User: A lone tryptophan sits among the strands that form this site on ApaG from Chromobacterium violaceum. What does a nanobody need to bind there?

Target: MADKLYQMEVQAEPQYVAEQSSVANDVYVFAYRVRITNTGSEPAQLISRHWIITDANQQVQEVRGMGVVGEQPHLDPGQVFEYSSAAHITTPYGSMKGAYQMMADDGRRFEASIPEMTLVAPRVLH

Starting nanobody: EVQLLESGGGEVQPGGSLRLSCAASGFSQDIGIMSWYRQAPGKQREWVSVIWGDGFTFYAESVKGRFTISRDNAKNTLYLQMSSLRAEDTAVYYCAKLVFPNEDGNLMDRVYWGQGTLVTVKP

Predicted starting complex, target first:
Amino acid sequence: MADKLYQMEVQAEPQYVAEQSSVANDVYVFAYRVRITNTGSEPAQLISRHWIITDANQQVQEVRGMGVVGEQPHLDPGQVFEYSSAAHITTPYGSMKGAYQMMADDGRRFEASIPEMTLVAPRVLH
Amino acid sequence: EVQLLESGGGEVQPGGSLRLSCAASGFSQDIGIMSWYRQAPGKQREWVSVIWGDGFTFYAESVKGRFTISRDNAKNTLYLQMSSLRAEDTAVYYCAKLVFPNEDGNLMDRVYWGQGTLVTVKP
Repeated sequence: MADKLYQMEVQAEPQYVAEQSSVANDVYVFAYRVRITNTGSEPAQLISRHWIITDANQQVQEVRGMGVVGEQPHLDPGQVFEYSSAAHITTPYGSMKGAYQMMADDGRRFEASIPEMTLVAPRVLH
Repeated sequence: EVQLLESGGGEVQPGGSLRLSCAASGFSQDIGIMSWYRQAPGKQREWVSVIWGDGFTFYAESVKGRFTISRDNAKNTLYLQMSSLRAEDTAVYYCAKLVFPNEDGNLMDRVYWGQGTLVTVKP
């Protein structure tokens, strides 16, 4: 009948967190909210994450780990999982992008791309 | 010696209200970025709400407009005010704190969990 579709939609939204940041120490903290929707036809589980964090000096840091926020959420078609976390960089600008590694219930592996977030700390005049 | 202790759970009728508390100890002076999660019987744990610093809160769509997260930094206590409760809100509610791991961690990946407090909304 219809072919299987292995697909997640990912929305990611950053927010600068001034109270957790220290401009004097070059620590810029960004919260981010993620919303993951199974837009495919197959139930699947988030297994791991891969984040690529780039600062204004073109320094690239990669983070890989199992799950998100201590969970490996399972999503039926149409189901949504949301979470929030944070990252820090040493410059007031940067970006984050990446992917989640998914495993469908039928054993097929696929990636869910995380759209690039631009990280911008507000300018503060002295 | 890090501890998160939830309280305030109990039984309530549909449409009722409860206020959950989470006392944090053993952390630094600010309670940082904290969240509520819940786990209904037979389901996986799901995120409910997060509070960032003093300015921002986010809510899962299923609770938006009904639940309010807040904190009292002087008491190192996180709150969840729940109103218009429904049967599907029945769950064990967990307080969680995310922190940056050691010096090489650029993501807030370490999670501390409380023991949970049960909320039952009667049918």

Model: All structures and binding effects here are computed, not measured. Numbering is sequential along each chain, with no antibody scheme. Each round mutates the parent, the best design so far. The starting nanobody has no reliable pose.

User: Is the I33F/N106P/L107I variant worse at binding than the start?

Model: No, it is predicted to be far better and becomes the parent. In CDR3, Pro106 and Ile107 cover a mostly hydrophobic patch of target Trp51, Ile53, Gln61 and Val63, and Pro106's backbone pairs with target His88. CDR1's Phe33 rests on target Ala86. Proline may stiffen the loop usefully, but the mutations share the credit.

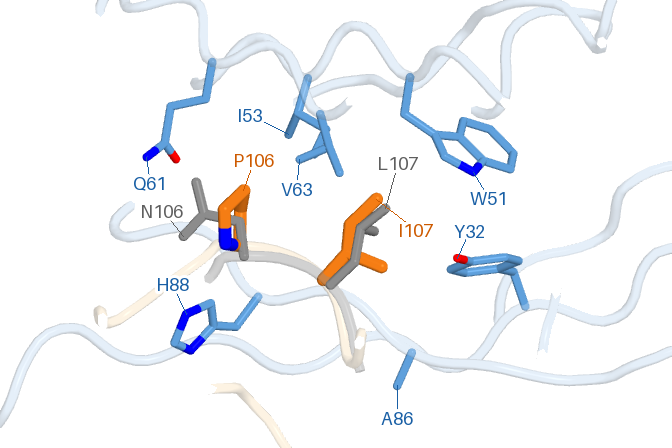
L107I and N106P, old side chains gray and new orange, with target residues including Trp51, Ile53 and His88 in blue. Throughout, dashed lines are the polar contacts of just the one model drawn; the description keeps to bonds found in a majority of the models.

User: Is M108A/D109E expected to increase affinity?

Model: No change is expected, so the parent stays. Binder Ala108 keeps methionine's backbone hydrogen bonds to target Ser85 and Ala86, suggesting the main chain matters most here. Binder Glu109, like aspartate, forms a salt bridge with target Arg49.

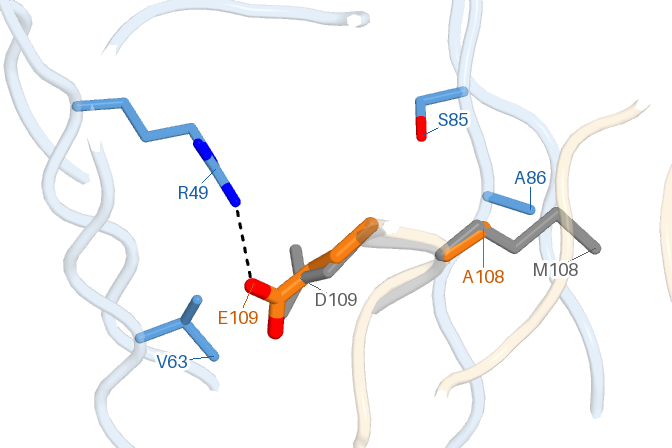
M108A and D109E beside target Arg49, Ser85 and Ala86.

User: Is F33R/W52K/L98H an improvement or a regression?

Model: A large predicted regression, and it is dropped. The parent's Phe33, Trp52 and Leu98 lie against target Ala86, Ala31 and Ser85 respectively, while the variant cannot be placed reliably. Those small residues probably offer little to compensate buried charges.

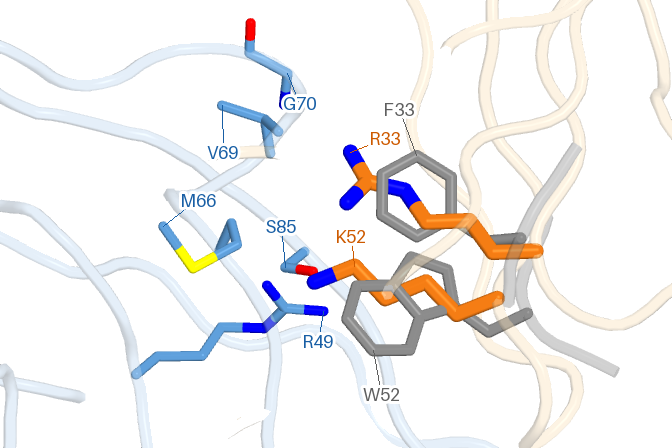
W52K and F33R, with the parent overlaid on the new pose, near target Arg49, Met66 and Val69.

User: Does I31T/G32L/D54K bind worse than the parent?

Model: No, it is modelled as equivalent, and the parent stands. In CDR2, Lys54 removes a like-charge pairing with target Glu19 and makes a backbone hydrogen bond to it. In CDR1, Thr31 leans on target Gln20, while Leu32 finds no steady partner. The seemingly better contacts bring no net gain.

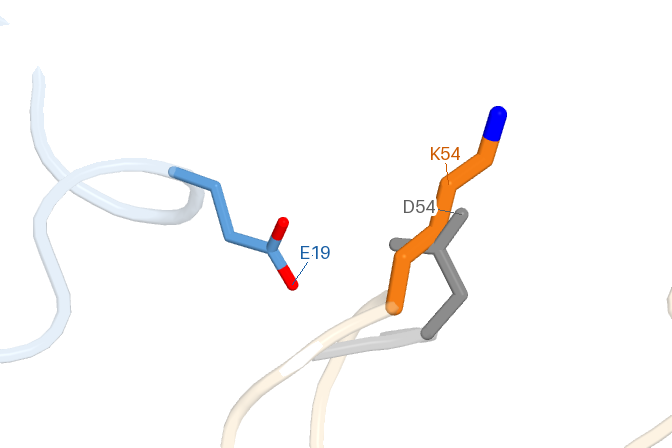
D54K beside target Glu19.

User: Should F33I/G105N/M108P raise affinity?

Model: No, a large decrease is expected, with no dependable pose, so it is discarded. In the parent, Phe33 touches target Ala86, while the backbones of Gly105 and Met108 bond to target His88, Ser85 and Ala86. Proline lacks an amide hydrogen and could disrupt that pairing, though losing the aromatic ring or glycine's flexibility may also hurt.

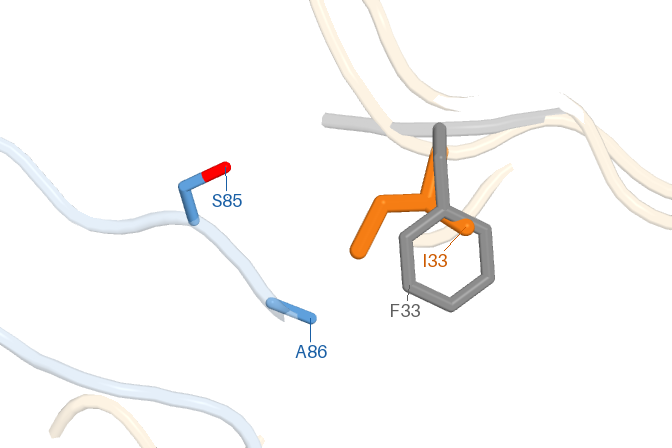
F33I, with the parent overlaid on the new pose, near target Ser85 and Ala86.

User: Does G53P/D54G/F58W improve binding or set it back?

Model: It is a large predicted improvement and the new parent. Where CDR2's Phe58 only grazes target Gln15, Trp58 spreads over target Glu13, Pro14, Gln15, Ala31, Tyr32 and Arg33. Binder Pro53 settles against target Gln20, and Gly54 removes the acid near target Glu19. The larger ring plausibly helps by spanning neighbouring strands, but its effect is not isolated.

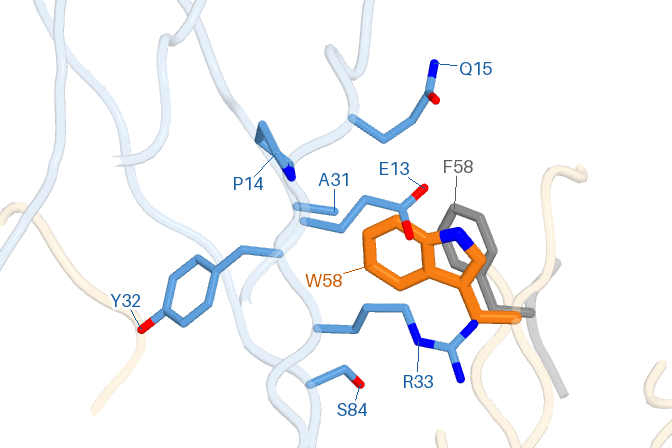
F58W with target Glu13, Pro14, Gln15, Ala31, Tyr32 and Arg33.

User: Is W52L/N102T/D109E a weaker binder than the parent?

Model: No, it is predicted to be stronger and is carried forward. Binder Leu52 keeps target Ala31 and trades Val17 for Gln15. Binder Phe33 now reaches target Ala31 and Ala86, perhaps because leucine leaves more room. In CDR3, Thr102 makes no lasting contact and Glu109 preserves the bridge to target Arg49.

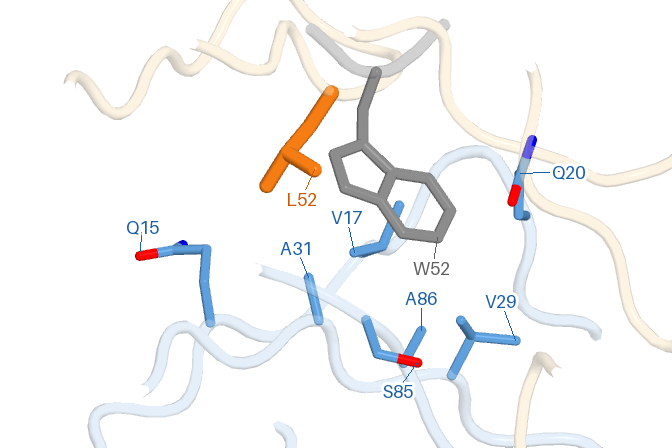
W52L among target Gln15, Val17 and Ala31.

User: Is higher affinity expected from I31Y/P106H/E109M?

Model: No, much lower affinity is expected, and the parent stays. No convincing pose remains. The mutations replace binder Ile31 on target Gln20, Pro106 on the hydrophobic patch and the acid facing target Arg49, so the cause cannot be singled out.

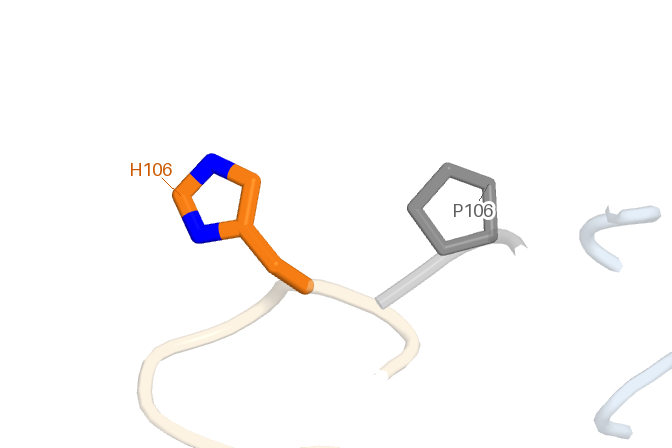
P106H, with the parent overlaid on the new pose.

User: Is W58S/F100A a step forward or back?

Model: A long step back in predicted binding, so it is not kept. Binder Ser58 offers a hydrogen bond to target Arg33 in place of tryptophan's broad packing, and Ala100 loses phenylalanine's hold on target Ala87 and His88. Both replacements are probably too small to cover these surfaces.

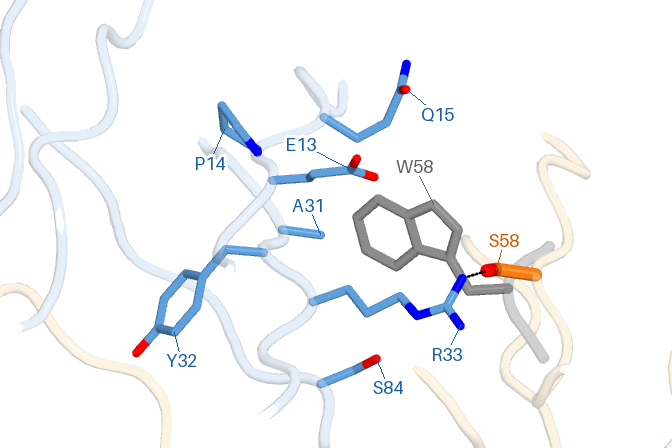
W58S with target Gln15, Ala31 and Arg33.

User: Is P53N/W58I/Y59Q worse at binding than the parent?

Model: Yes, it is computed to be far worse, lacks a settled pose and is dropped. In the parent, Pro53 nestles against target Val17, Glu19 and Gln20, Trp58 spans the strands, and Tyr59 makes a backbone hydrogen bond to target Arg33. Hydrophobicity without a broad ring may be insufficient at position 58, though the other mutations cloud that inference.

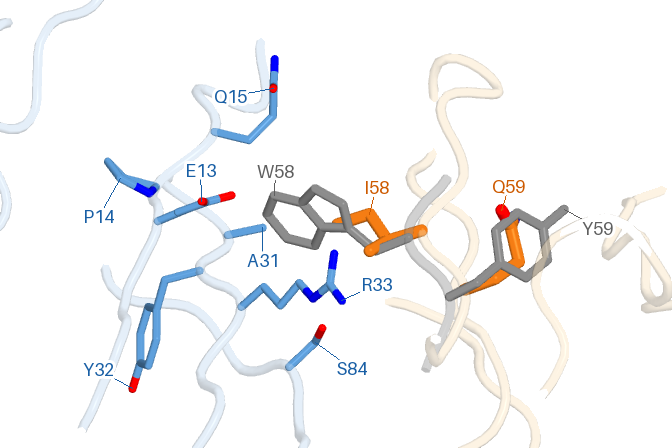
W58I and Y59Q near target Gln15, Tyr32 and Arg33.

User: Would W58E/P106L/I107W be expected to increase affinity?

Model: No, a steep decrease is expected, and the parent remains. The pose shifts. Binder Glu58 gains a salt bridge with target Arg33 but gives up the wider packing. Binder Leu106 retains only target Val63, and Trp107 leaves the Trp51 patch for target Ala86, Ala87 and His88, possibly because it is too bulky.

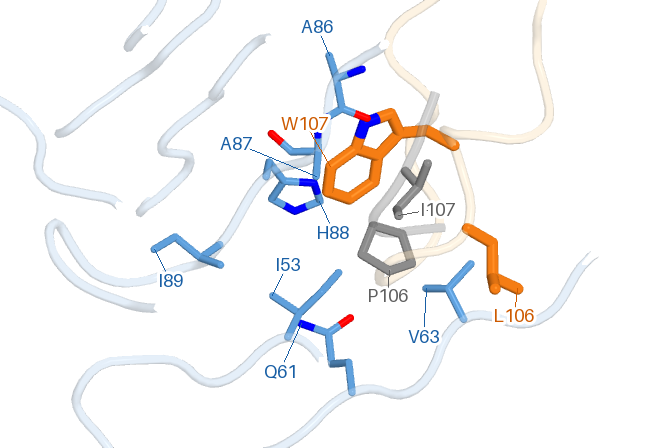
I107W and P106L with target Val63, Ala86, Ala87 and His88.

User: Is I31T/E103Q/E109Q an improvement or a regression?

Model: Neither; it is predicted to perform on par and is not adopted. Binder Gln109 replaces the salt bridge to target Arg49 with a hydrogen bond and packing, suggesting a neutral polar partner can serve. Binder Thr31 only brushes target Gln20, and Gln103 has no stable contact.

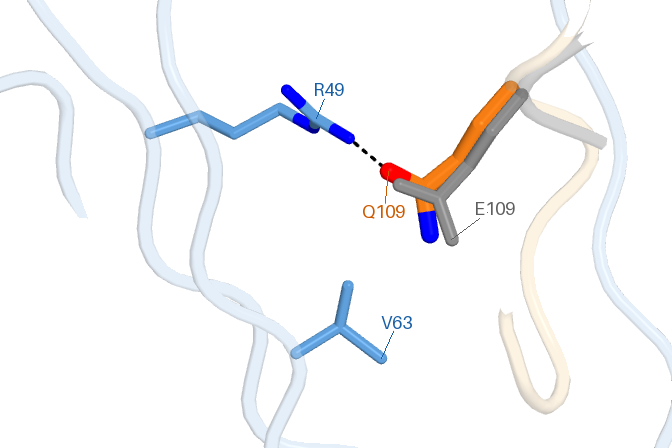
E109Q beside target Arg49 and Val63.

User: Does Q29V/E103P bind less well than the parent?

Model: No, it is predicted to bind better and becomes the parent. Direct contacts do not explain this: binder position 29 still has no steady partner, and 103 still just skims target His88. Loop shape may contribute, since binder Ile31 gains a backbone hydrogen bond to target Gln20 and Phe100 regains target Ala86.

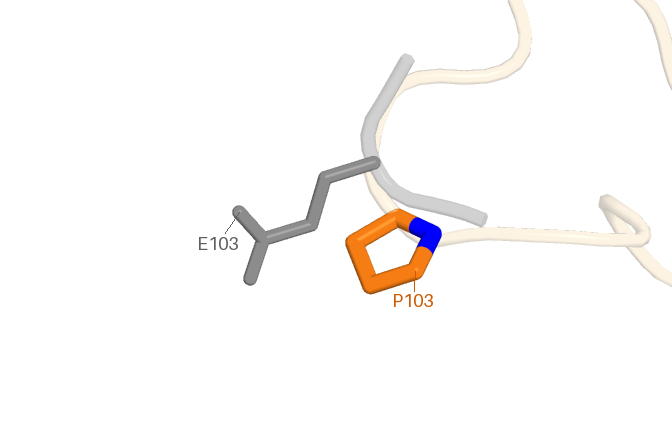
E103P, with no target residue near enough to draw.

User: Should affinity rise with F100P/P103R/M108P?

Model: No, a decrease is expected, so it is set aside. Binder Pro108 loses the backbone bonds to target Ser85 and Ala86, consistent with its missing amide hydrogen. Binder Pro100 keeps target Ala86 but loses Ala87 and His88. Binder Arg103 adds packing against target Gln61 and His88, apparently too little to compensate.

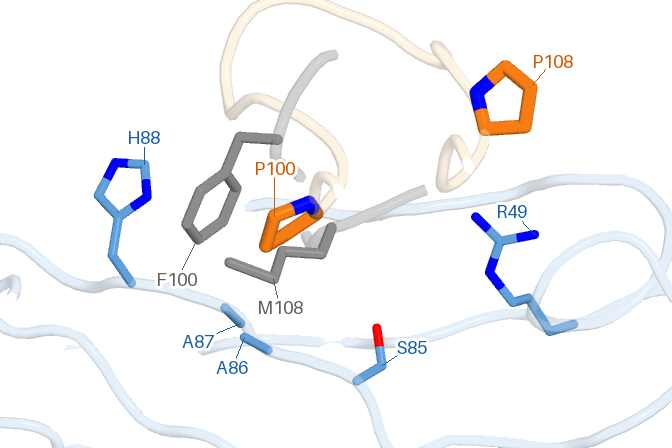
F100P and M108P with target Arg49, Ser85, Ala86, Ala87 and His88.

User: Is P53N/W58L/M108L a gain or a loss for binding?

Model: A large predicted loss, with no trustworthy pose, and the parent is retained. Leucine can still make binder Met108's backbone bonds, and alanine appears tolerated there. Suspicion therefore falls more on losing binder Pro53 near target Gln20 and Trp58 across the strands.

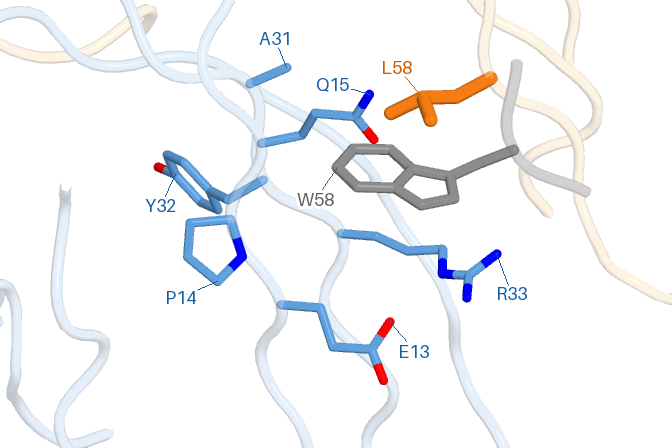
W58L with target Pro14, Gln15, Tyr32 and Arg33.

User: Which design comes out best overall?

Model: The one combining I33F/N106P/L107I, G53P/D54G/F58W, W52L/N102T/D109E and Q29V/E103P. It is predicted to bind far better than the start, with a confidently modelled interface.

Its sequence: EVQLLESGGGEVQPGGSLRLSCAASGFSVDIGFMSWYRQAPGKQREWVSVILPGGFTWYAESVKGRFTISRDNAKNTLYLQMSSLRAEDTAVYYCAKLVFPTPDGPIMERVYWGQGTLVTVKP

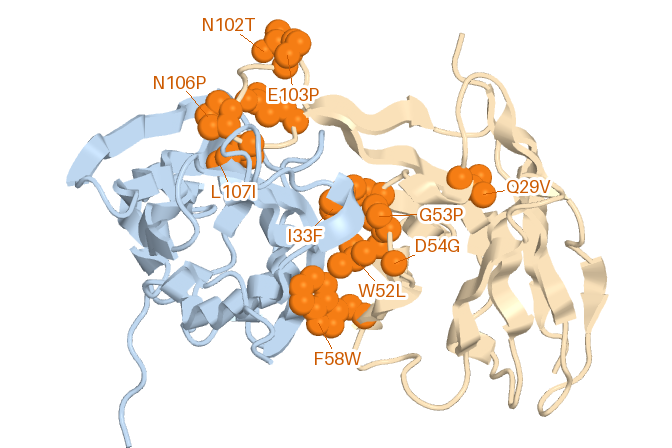
The whole complex, target pale blue and binder pale orange, with side chains that differ from the start as orange spheres.

User: What does this target want from a binder?

Model: The predictions favor nonpolar coverage of its strands together with backbone pairing. On one side, that means binder Trp58 across target Gln15, Ala31 and Arg33, supported by Phe33, Leu52 and Pro53 around target Val17 and Ala31. On the other, it means compact Pro106 and Ile107 on the target's Trp51, Ile53 and Val63 patch, with aromatic Phe100 over target Ala87 and His88. The binder backbone at 105, 106 and 108 should stay free to bond with target Ser85, Ala86 and His88, and position 109 suits an acid or amide facing target Arg49.

The predictions disfavor variants with smaller residues at binder 58 or 100, positive charges at 33 and 52, bulkier residues at 106 and 107, or proline at 108. Since every round combines mutations, each of these preferences remains an inference.